# Mutating an antibody against a DUF3862 domain

One aspartate stands apart in this binding site: it sits in a loop, while the rest of the site lies on strands that mix tyrosines and aliphatic side chains with serines and other polar groups. The target is a DUF3862 domain-containing protein from Eubacteriaceae, possibly one domain of it, and the binder is an antibody Fv.

Target sequence: MTKAQYDKITNGMTYDQVKQIIGSDGSKLSESTYKDAQGNTVNVQIFYWQGNGSSDSNANITFQGNTVASKSSYGLK

Starting Fv: VH: EVQLLESGGGLVQPGGSLRLSCAASGFTSGIVKIMWVRQAPGKGLEWVSSIIDGLGLIFYADTVKGRFTISRDNSKNTLYLQMNSLRAEDTAVYYCARLGFRGKGLKEYWGQGTLVTVSS VL: QSALTQPASVSGSPGQSITISCTGTSSDIGDDDKVSWYQQHPGKAPKLMIYDVSKRPSGVSNRFSGSKSGNTASLTISGLQAEDEADYYCSSGDILTPLVFGTGTKVTVL

The two are predicted to dock like this:
Amino acid sequence: MTKAQYDKITNGMTYDQVKQIIGSDGSKLSESTYKDAQGNTVNVQIFYWQGNGSSDSNANITFQGNTVASKSSYGLK
Amino acid sequence: EVQLLESGGGLVQPGGSLRLSCAASGFTSGIVKIMWVRQAPGKGLEWVSSIIDGLGLIFYADTVKGRFTISRDNSKNTLYLQMNSLRAEDTAVYYCARLGFRGKGLKEYWGQGTLVTVSS
Amino acid sequence: QSALTQPASVSGSPGQSITISCTGTSSDIGDDDKVSWYQQHPGKAPKLMIYDVSKRPSGVSNRFSGSKSGNTASLTISGLQAEDEADYYCSSGDILTPLVFGTGTKVTVL
């Protein structure tokens, strides 16, 4: 993943939209569920992508209810 | 390296209030969960409250719901625990902790703890 | 919230393997893979050793392993060393959900 690709990722995007921007699948780091205020079960998934900088470069994208809810990165170029 | 420092502990009478702070310094990217965990003297660990970073999710243990409020100041990277209506059973060392991913690896960071004593 | 049940103490000699049990209900342990283990030395903060039943955080020795069968999770410490003498807590819940801690187990290295 490049910095330019990372910057295009916004909240509300689906996994497939993110995959299309990056051009590859992520690696799932975690999956969990919680109940929201209405009692609905909400799924949360965290995915990892290797960055294009040093070997330590990466990004993590969190999906809540199947859409992007947060993202973080390190060392992207 | 991430360092966490709790403060605001002390002696308080039952029914009183305290606010605990947890200041974080160093690299904090990739944090997923921020929490308070307490330990009564000579007893086990008890989870108190969590924030799930970036998701707007906050959870409380049943034993503290309605009395304790977790919050943070993003500009200062500080976590707070407002404790109201304190009881003797709230006497404990209170730890703050942060959990997150460094690359694919999970990392955990804990503070040293701050003592709260609730006694008449 | 009920605590998960652990033995009060477990002991072993250097180089041996020991196992610590953690028993809950089906909703605590049996129905999902959301068990963690913490190590705590006297006067120190807890340290996460295992999450999601069997995964090790970065920097945790492979001498520590986790498993689950039914409503009981287990932490195994192989090649027991003096520094492993500590209190150990299981918890139900993953890194994203609320936690219930076990009663704690004191490990003594003989």
């Amino acid at each position: 993943m490049t910095k330019a690709q990372y910057d295009k990722i916004t909240n509300g995007m689906t996994y497939d939209q993110v995959k299309q921007i990056i051009g590859s699948d992520g690696s799932k780091l975690s999956e969990s569920t919680y109940k929201d205020a209405q009692g609905n079960t909400v799924n949360v998934q965290i995915f990892y992508w290797q960055g294009n900088g040093s070997s330590d470069s990466n990004a993590n994208i969190t999906f809540q209810g199947n859409t992007v809810a947060s993202k973080s990165s390190y060392g992207l170029k | 390296e991430v360092q966490l420092l709790e403060s605001g502990g002390g002696l308080v009478q039952p029914g009183g209030s305290l606010r605990l702070s947890c200041a974080a310094s160093g690299f904090t990217s990739g944090i997923v969960k921020i929490m308070w965990v307490r330990q009564a003297p000579g007893k086990g660990l008890e989870w108190v409250s969590s924030i799930i970073d970036g998701l707007g999710l906050i959870f409380y243990a049943d034993t503290v719901k309605g009395r304790f409020t977790i919050s943070r100041d993003n500009s200062k990277n500080t976590l707070y625990l407002q404790m109201n209506s304190l009881r003797a059973e709230d006497t404990a060392v209170y730890y703050c902790a942060r959990l997150g991913f460094r690359g694919k690896g999970l990392k955990e960071y804990w503070g040293q703890g701050t003592l709260v004593t609730v006694s008449s | 919230q009920s605590a998960l049940t652990q033995p009060a103490s477990v002991s072993g000699s250097p180089g041996q393997s020991i196992t610590i049990s953690c028993t809950g209900t089906s909703s605590d342990i049996g129905d999902d893979d959301k068990v963690s283990w913490y190590q705590q030395h006297p006067g120190k903060a807890p340290k996460l050793m295992i999450y999601d039943v069997s995964k090790r955080p970065s920097g945790v020795s492979n001498r520590f392993s986790g498993s689950k069968s039914g409503n009981t999770a287990s932490l195994t410490i192989s090649g027991l060393q003096a520094e492993d003498e500590a209190d150990y807590y299981c918890s139900s819940g993953d890194i994203l959900t609320p936690l219930v801690f076990g009663t704690g187990t004191k490990v003594t290295v003989l």

Every structure here is computed, and every binding outcome is inferred from those structures rather than measured. Numbering runs sequentially along each chain, not by an antibody scheme. Each candidate is built on the best design so far and compared with it.

## Heavy-chain F27->I

Is the F27->I variant worth synthesizing for tighter binding?

Result: Probably not; predicted binding looks unchanged. In CDR-H1, phenylalanine rests against target Y74, while isoleucine only grazes it. This ring contact appears to contribute little, and F27 stays.

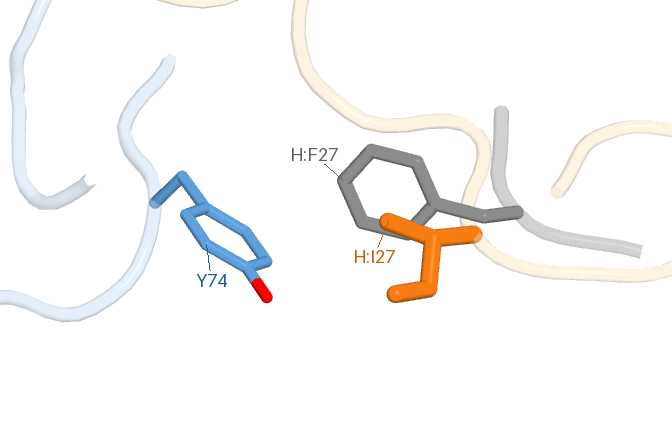
Heavy-chain F27->I beside target Y74, with the old side chain gray, the new one orange and target residues blue. Dashes in these pictures mark polar contacts in a single prediction; the text goes by what most predictions agree on, which may be fewer bonds.

## Heavy-chain L57->W

What is the effect of L57->W on predicted binding?

Result: Negative. This CDR-H2 leucine lies against target Y34. Tryptophan keeps that contact and reaches target V44, but heavy-chain L55 loses target V44 and Q64. The large ring may crowd its neighbor, and it is not kept.

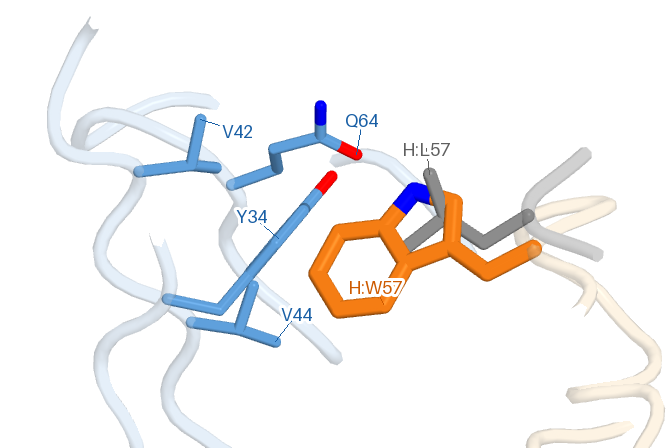
Heavy-chain L57->W with target Y34, V42, V44 and Q64.

## Heavy-chain K104->T

True or false: K104->T strengthens predicted binding.

Result: False; it gets much weaker. The CDR-H3 lysine lies along target L29 and Y48, whereas the threonine variant cannot be placed reliably. Threonine may offer too little nonpolar surface here, or alter the loop's shape. K104 remains.

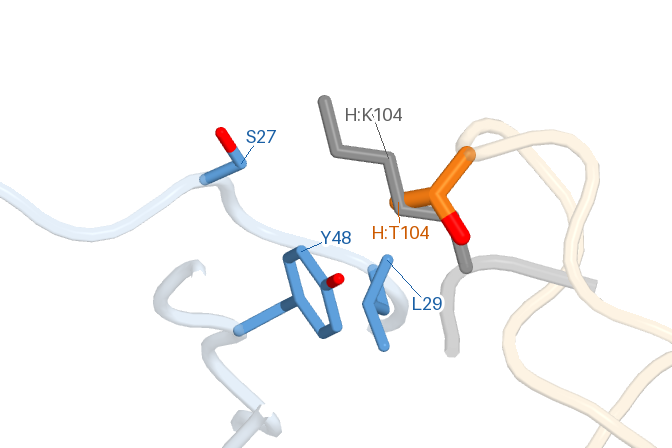
Heavy-chain K104->T with target S27, L29 and Y48.

## Heavy-chain D53->H + G54->T + G103->Y

If the binder carried these three mutations, would predicted binding get stronger?

Result: No, it would weaken instead. In CDR-H2, position 53 gives up a faint touch on target S70, while T54 settles against that serine. In CDR-H3, G103 skims target L29, Y48, N58 and N60, but tyrosine meets the loop residue D56 instead. Heavy-chain L55 also gains a backbone hydrogen bond to target Q64. The added contacts do not explain the decline, and all three mutations are dropped.

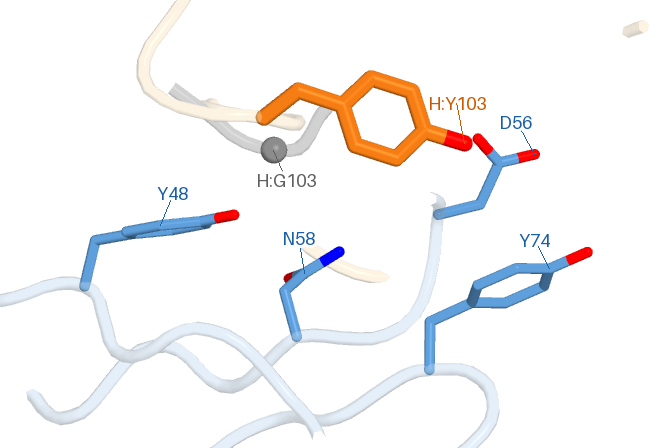
Heavy-chain G103->Y with target Y48, D56, N58 and Y74.

## Heavy-chain G54->Q + heavy-chain K104->L + light-chain D94->W

Could these mutations give the binder a tighter hold?

Result: No, the predicted hold is far looser, and the pose shifts. Heavy-chain Q54 meets target S70 and S72, while heavy-chain L104 keeps target Y48 but exchanges L29 for Q50. In CDR-L3, position 94 trades a hydrogen bond to target S32 for one to the backbone of target L29. The new contacts probably reflect a less favorable placement, though no single mutation can be blamed. None is kept.

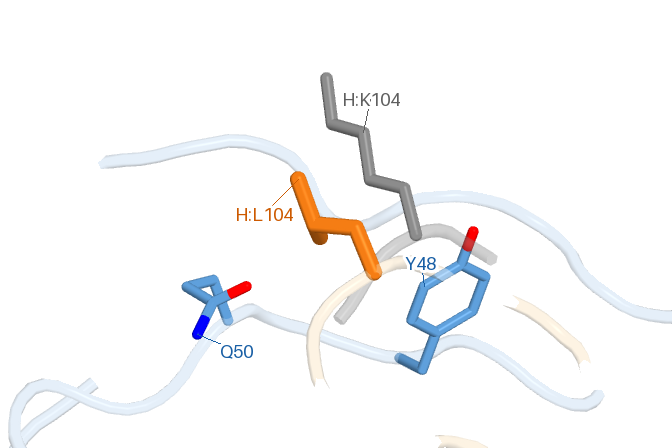
Heavy-chain K104->L with target Y48 and Q50, the old binder laid onto the new pose.

## Heavy-chain S29->L

What consequence does S29->L have for binding?

Result: Predicted binding becomes weaker, so S29 stays. This CDR-H1 serine hydrogen-bonds to the backbone of target S73. Leucine's side chain cannot do so and finds no lasting partner, suggesting that a polar group suits this spot better.

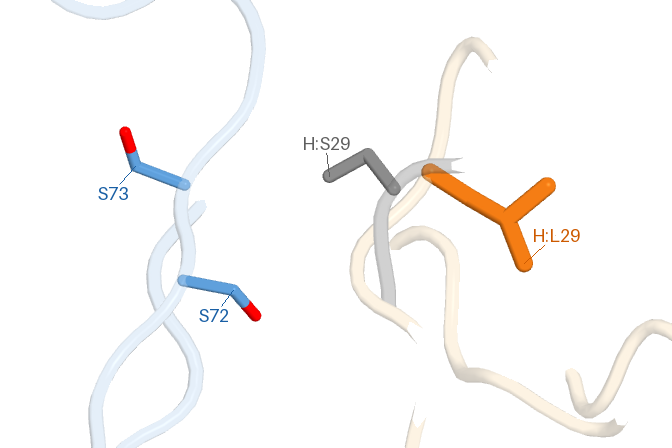
Heavy-chain S29->L with target S72 and S73.

## Heavy-chain K107->F

Is K107->F worth making if the goal is tighter binding?

Result: Probably not; computed binding is about the same, and K107 stays. Neither side chain at this CDR-H3 position engages the target consistently. Heavy-chain L55 loses target Q64 here too, so that contact alone seems to matter little.

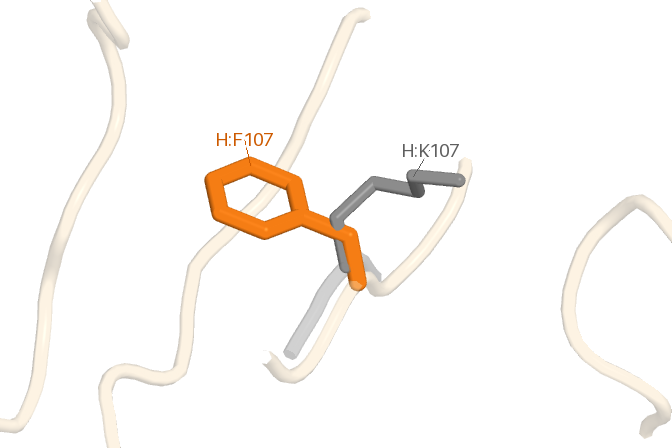
Heavy-chain K107->F, with no target residue close enough to draw.

## Heavy-chain L57->F

What is the predicted effect of L57->F on binding?

Result: Negative, and strongly so. Phenylalanine retains leucine's contact with target Y34 and adds Q64, so the contacts do not account for the drop. With both aromatic replacements faring poorly, an aliphatic shape seems to fit better. L57 remains.

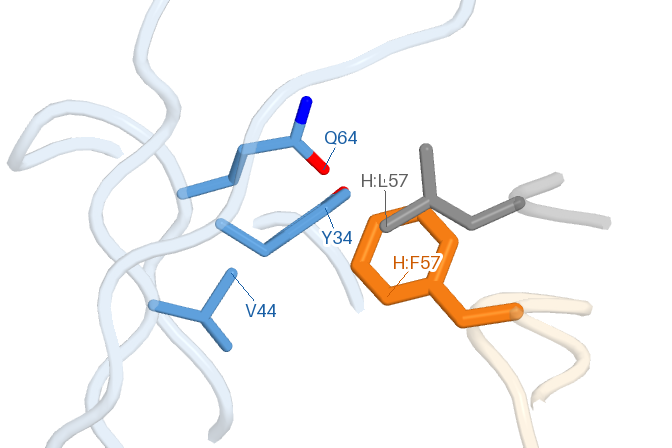
Heavy-chain L57->F with target Y34, V44 and Q64.

## Heavy-chain G103->K

True or false: G103->K strengthens predicted binding.

Result: False; it gets far weaker. Glycine lies close to target L29, Y48, N58 and N60, but lysine leaves no trustworthy pose. Although target D56 offers an opposite charge nearby, the loop may need glycine's small size or backbone freedom. G103 stays.

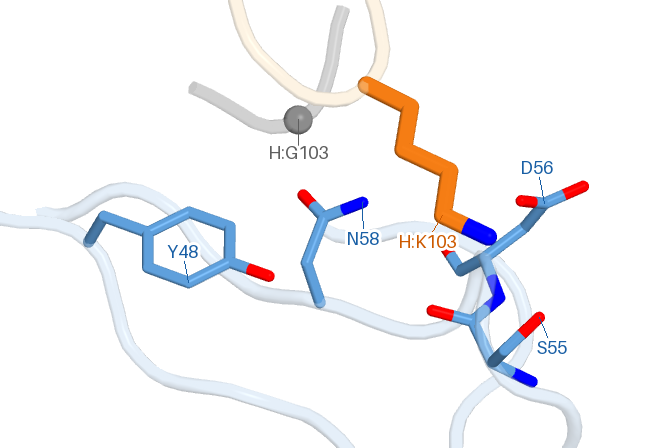
Heavy-chain G103->K with target Y48, S55, D56 and N58, the variant laid onto the earlier design's pose.

## Heavy-chain G54->P

If the binder carried G54->P, would its binding get stronger?

Result: Yes, it is predicted to get stronger. Glycine only brushes target A69 and S70, whereas proline sits against S70. Heavy-chain I31 gains target T62, light-chain L96 gains target S30, and light-chain D94 moves its hydrogen bond from target S32 to S30. Proline restricts the backbone, so it may steady CDR-H2 and help seat the whole Fv. This candidate becomes the best design so far.

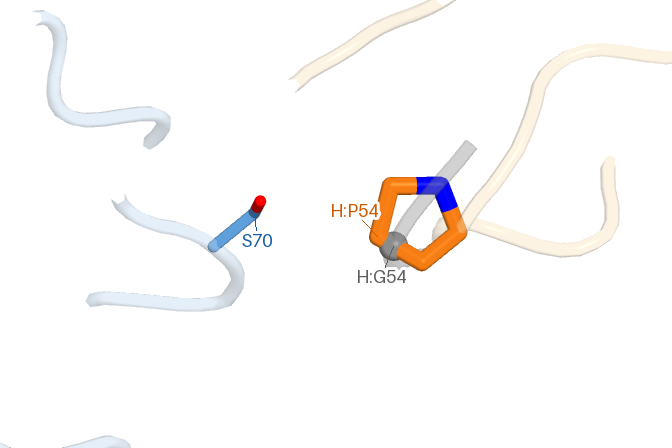
Heavy-chain G54->P with target S70.

## Heavy-chain L55->N + heavy-chain F101->L + light-chain L96->N

Could this combination tighten the binder's hold?

Result: No, the modelled hold is much looser, with no dependable pose. Beforehand, heavy-chain L55 covers target V44 and T62, heavy-chain F101 covers target L29 and I46, and light-chain L96 spans target S30 through S32, V44 and I46. Two polar amides and a smaller side chain plausibly strip this largely hydrophobic patch of its partners, though their effects cannot be separated. The set is discarded.

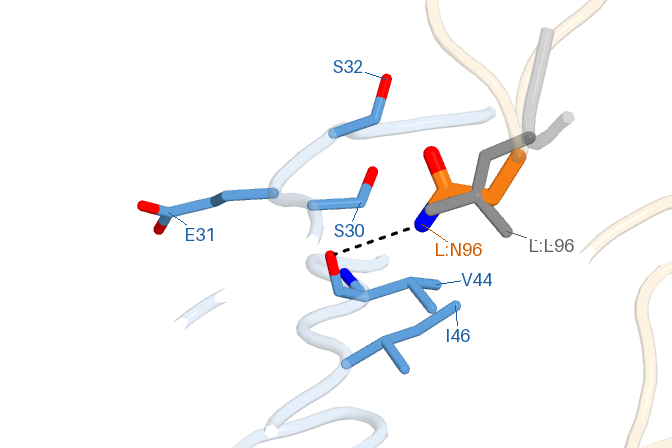
Light-chain L96->N with target S30, E31, S32, V44 and I46.

## Heavy-chain G30->M + L55->R + K104->Y

What consequence do these mutations have for binding?

Result: Predicted binding becomes far weaker, and the variant's placement is uncertain. In CDR-H1, G30 skims target S70 and S72, perhaps leaving little room for methionine. Arginine brings a charge to where L55 meets target V44 and T62, and tyrosine replaces the flexible lysine beside target L29 and Y48. Any of these could be responsible, and none goes forward.

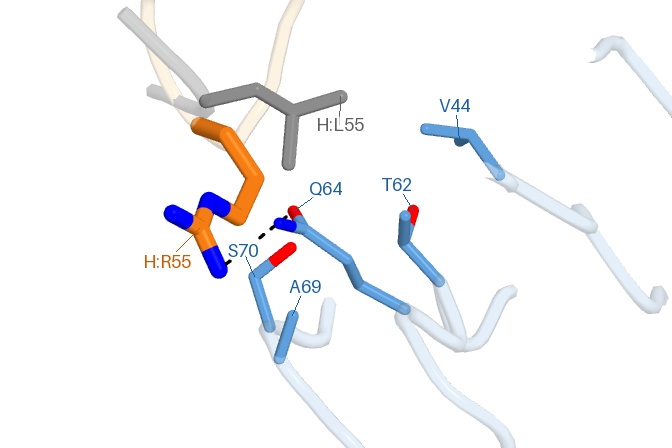
Heavy-chain L55->R with target V44, T62, Q64, A69 and S70.

## Heavy-chain I31->L + D53->N + P54->G

Is this variant worth synthesizing for a tighter grip?

Result: No, it is predicted to bind worse. In CDR-H1, L31 keeps isoleucine's contacts with target I46 and T62, and position 53 stays unengaged. Glycine loosens the contact with target S70, heavy-chain L55 loses target V44, and light-chain L96 loses target S30 and E31. Undoing the proline is the likeliest cause, given its earlier benefit alone. The set is not kept.

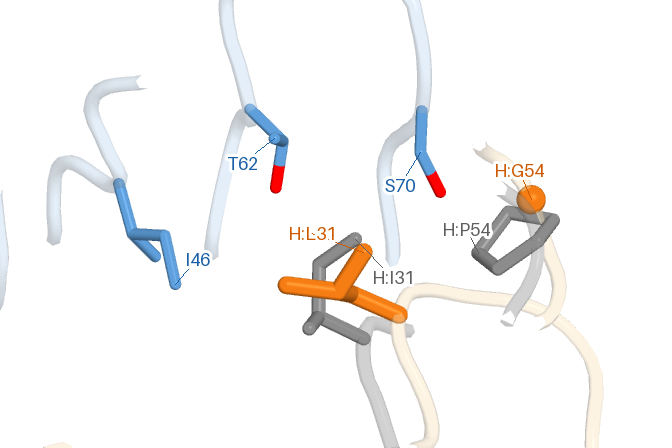
Heavy-chain I31->L + P54->G with target I46, T62 and S70.

## Heavy-chain G103->L

How would you sum up the effect of G103->L on predicted binding?

Result: Sharply negative. Leucine presses against target Y48 and D56, where glycine only skims the surface, but heavy-chain F101 loses target I46 and heavy-chain L55 loses target V44. A side chain here may prop the binder away from the hydrophobic patch. G103 is retained.

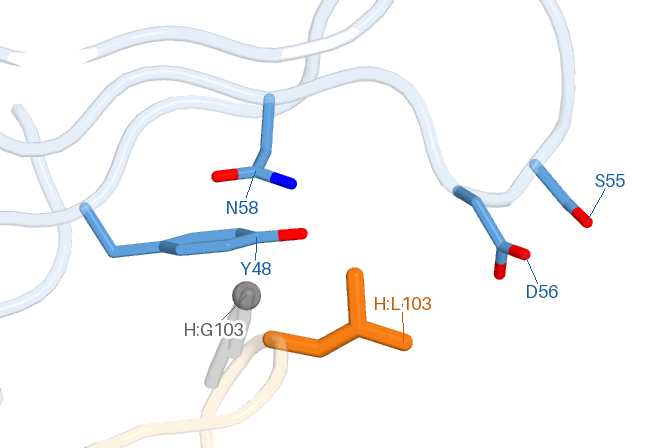
Heavy-chain G103->L with target Y48, S55, D56 and N58.

## Heavy-chain I31->L + L57->I + F101->Y

True or false: this combination strengthens predicted binding.

Result: True, it improves. L31 holds target I46 and T62 and adds a backbone hydrogen bond to target S70. I57 stays against target Y34. Y101 preserves the ring's contacts with target L29 and I46 and hydrogen-bonds to the backbone of that leucine. These conservative swaps seem to add polar links without sacrificing hydrophobic cover, although none earns the credit alone. All three enter the best design so far.

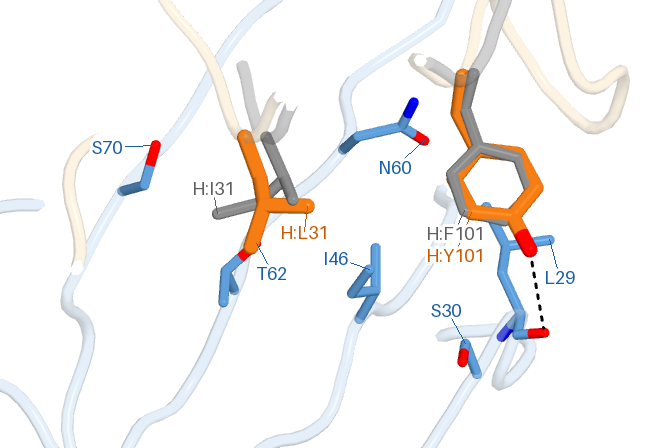
Heavy-chain F101->Y + I31->L with target L29, S30, I46, N60, T62 and S70.

## Heavy-chain S29->D + L99->M + K104->P

With these mutations, would the binder's attachment get stronger?

Result: Yes, it is expected to strengthen. S29 by now only brushes target S72, and aspartate lightly touches target K71 as well. Position 99, in CDR-H3, has no lasting target contact either way. P104 keeps target Y48 but releases L29. Heavy-chain R102 gains target Y74, while heavy-chain Y101 loses its hydrogen bond. The contacts give no clear explanation, though proline may stiffen CDR-H3 in a useful shape. All three are carried forward.

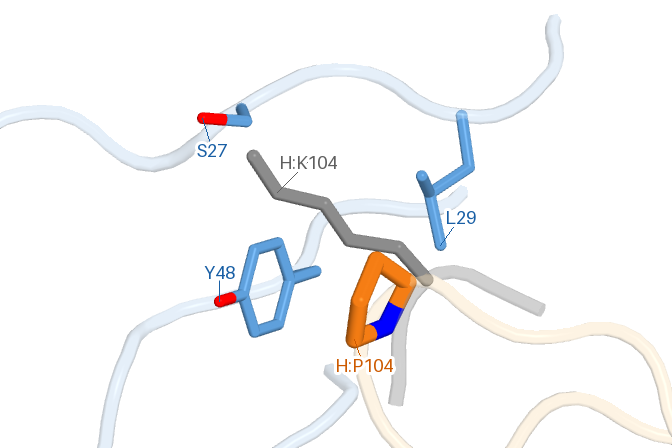
Heavy-chain K104->P with target S27, L29 and Y48.

## Heavy-chain L31->M + G103->A + P104->Y

Could these mutations give a tighter hold on the target?

Result: No, the computed hold is far looser. M31 keeps target I46 and T62 but loses the backbone hydrogen bond to S70. G103, whose backbone now hydrogen-bonds to target N58 and N60, gives way to an alanine that meets target Y74 instead. Y104 leaves target Y48, and heavy-chain R102 loses target Y74. CDR-H3 appears to be rearranged, though the mutations are not tested separately. None is kept.

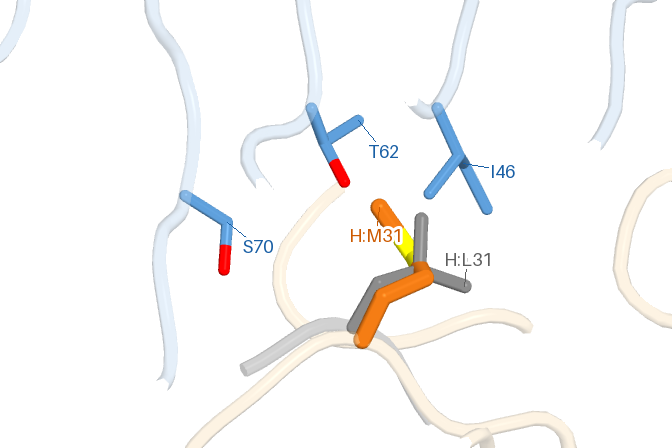
Heavy-chain L31->M with target I46, T62 and S70.

## What this target wants

The best design overall carries heavy-chain S29->D + I31->L + G54->P + L57->I + L99->M + F101->Y + K104->P, with the light chain unchanged. It is predicted to bind far better than the start, and its interface is modelled with confidence.

Final Fv: VH: EVQLLESGGGLVQPGGSLRLSCAASGFTDGLVKIMWVRQAPGKGLEWVSSIIDPLGIIFYADTVKGRFTISRDNSKNTLYLQMNSLRAEDTAVYYCARMGYRGPGLKEYWGQGTLVTVSS VL: QSALTQPASVSGSPGQSITISCTGTSSDIGDDDKVSWYQQHPGKAPKLMIYDVSKRPSGVSNRFSGSKSGNTASLTISGLQAEDEADYYCSSGDILTPLVFGTGTKVTVL

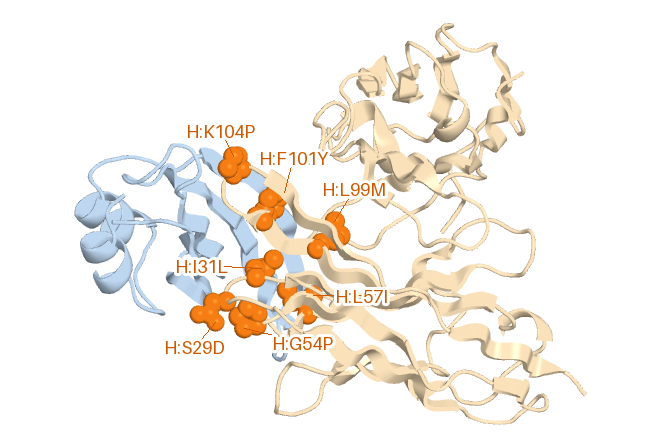
The final complex, with the target pale blue, the binder pale orange and side chains that differ from the start as orange spheres.

The predictions favor hydrophobic cover over target L29, V44 and I46, supplied by heavy-chain L31, L55 and Y101 and light-chain L96. Target Y34 suits an aliphatic residue at heavy-chain 57, accompanied by heavy-chain F59. Proline is favored at heavy-chain 54, against target S70, and fits at heavy-chain 104, against target Y48, although that gain comes only in combination.

Heavy-chain 103 is best left as glycine, its backbone bonding to target N58 and N60, since every candidate replacing it fares worse. Nearby, heavy-chain R102 meets target Y74. Polar light-chain K34 and D94 supply hydrogen bonds to the target's L29 backbone and S30.

The predictions argue against aromatic rings at heavy-chain 57, leucine at heavy-chain 29, threonine at heavy-chain 104 and, on evidence from combinations only, polar replacements for heavy-chain L55 and light-chain L96. They favor close, conservative fits and well-placed prolines over added bulk.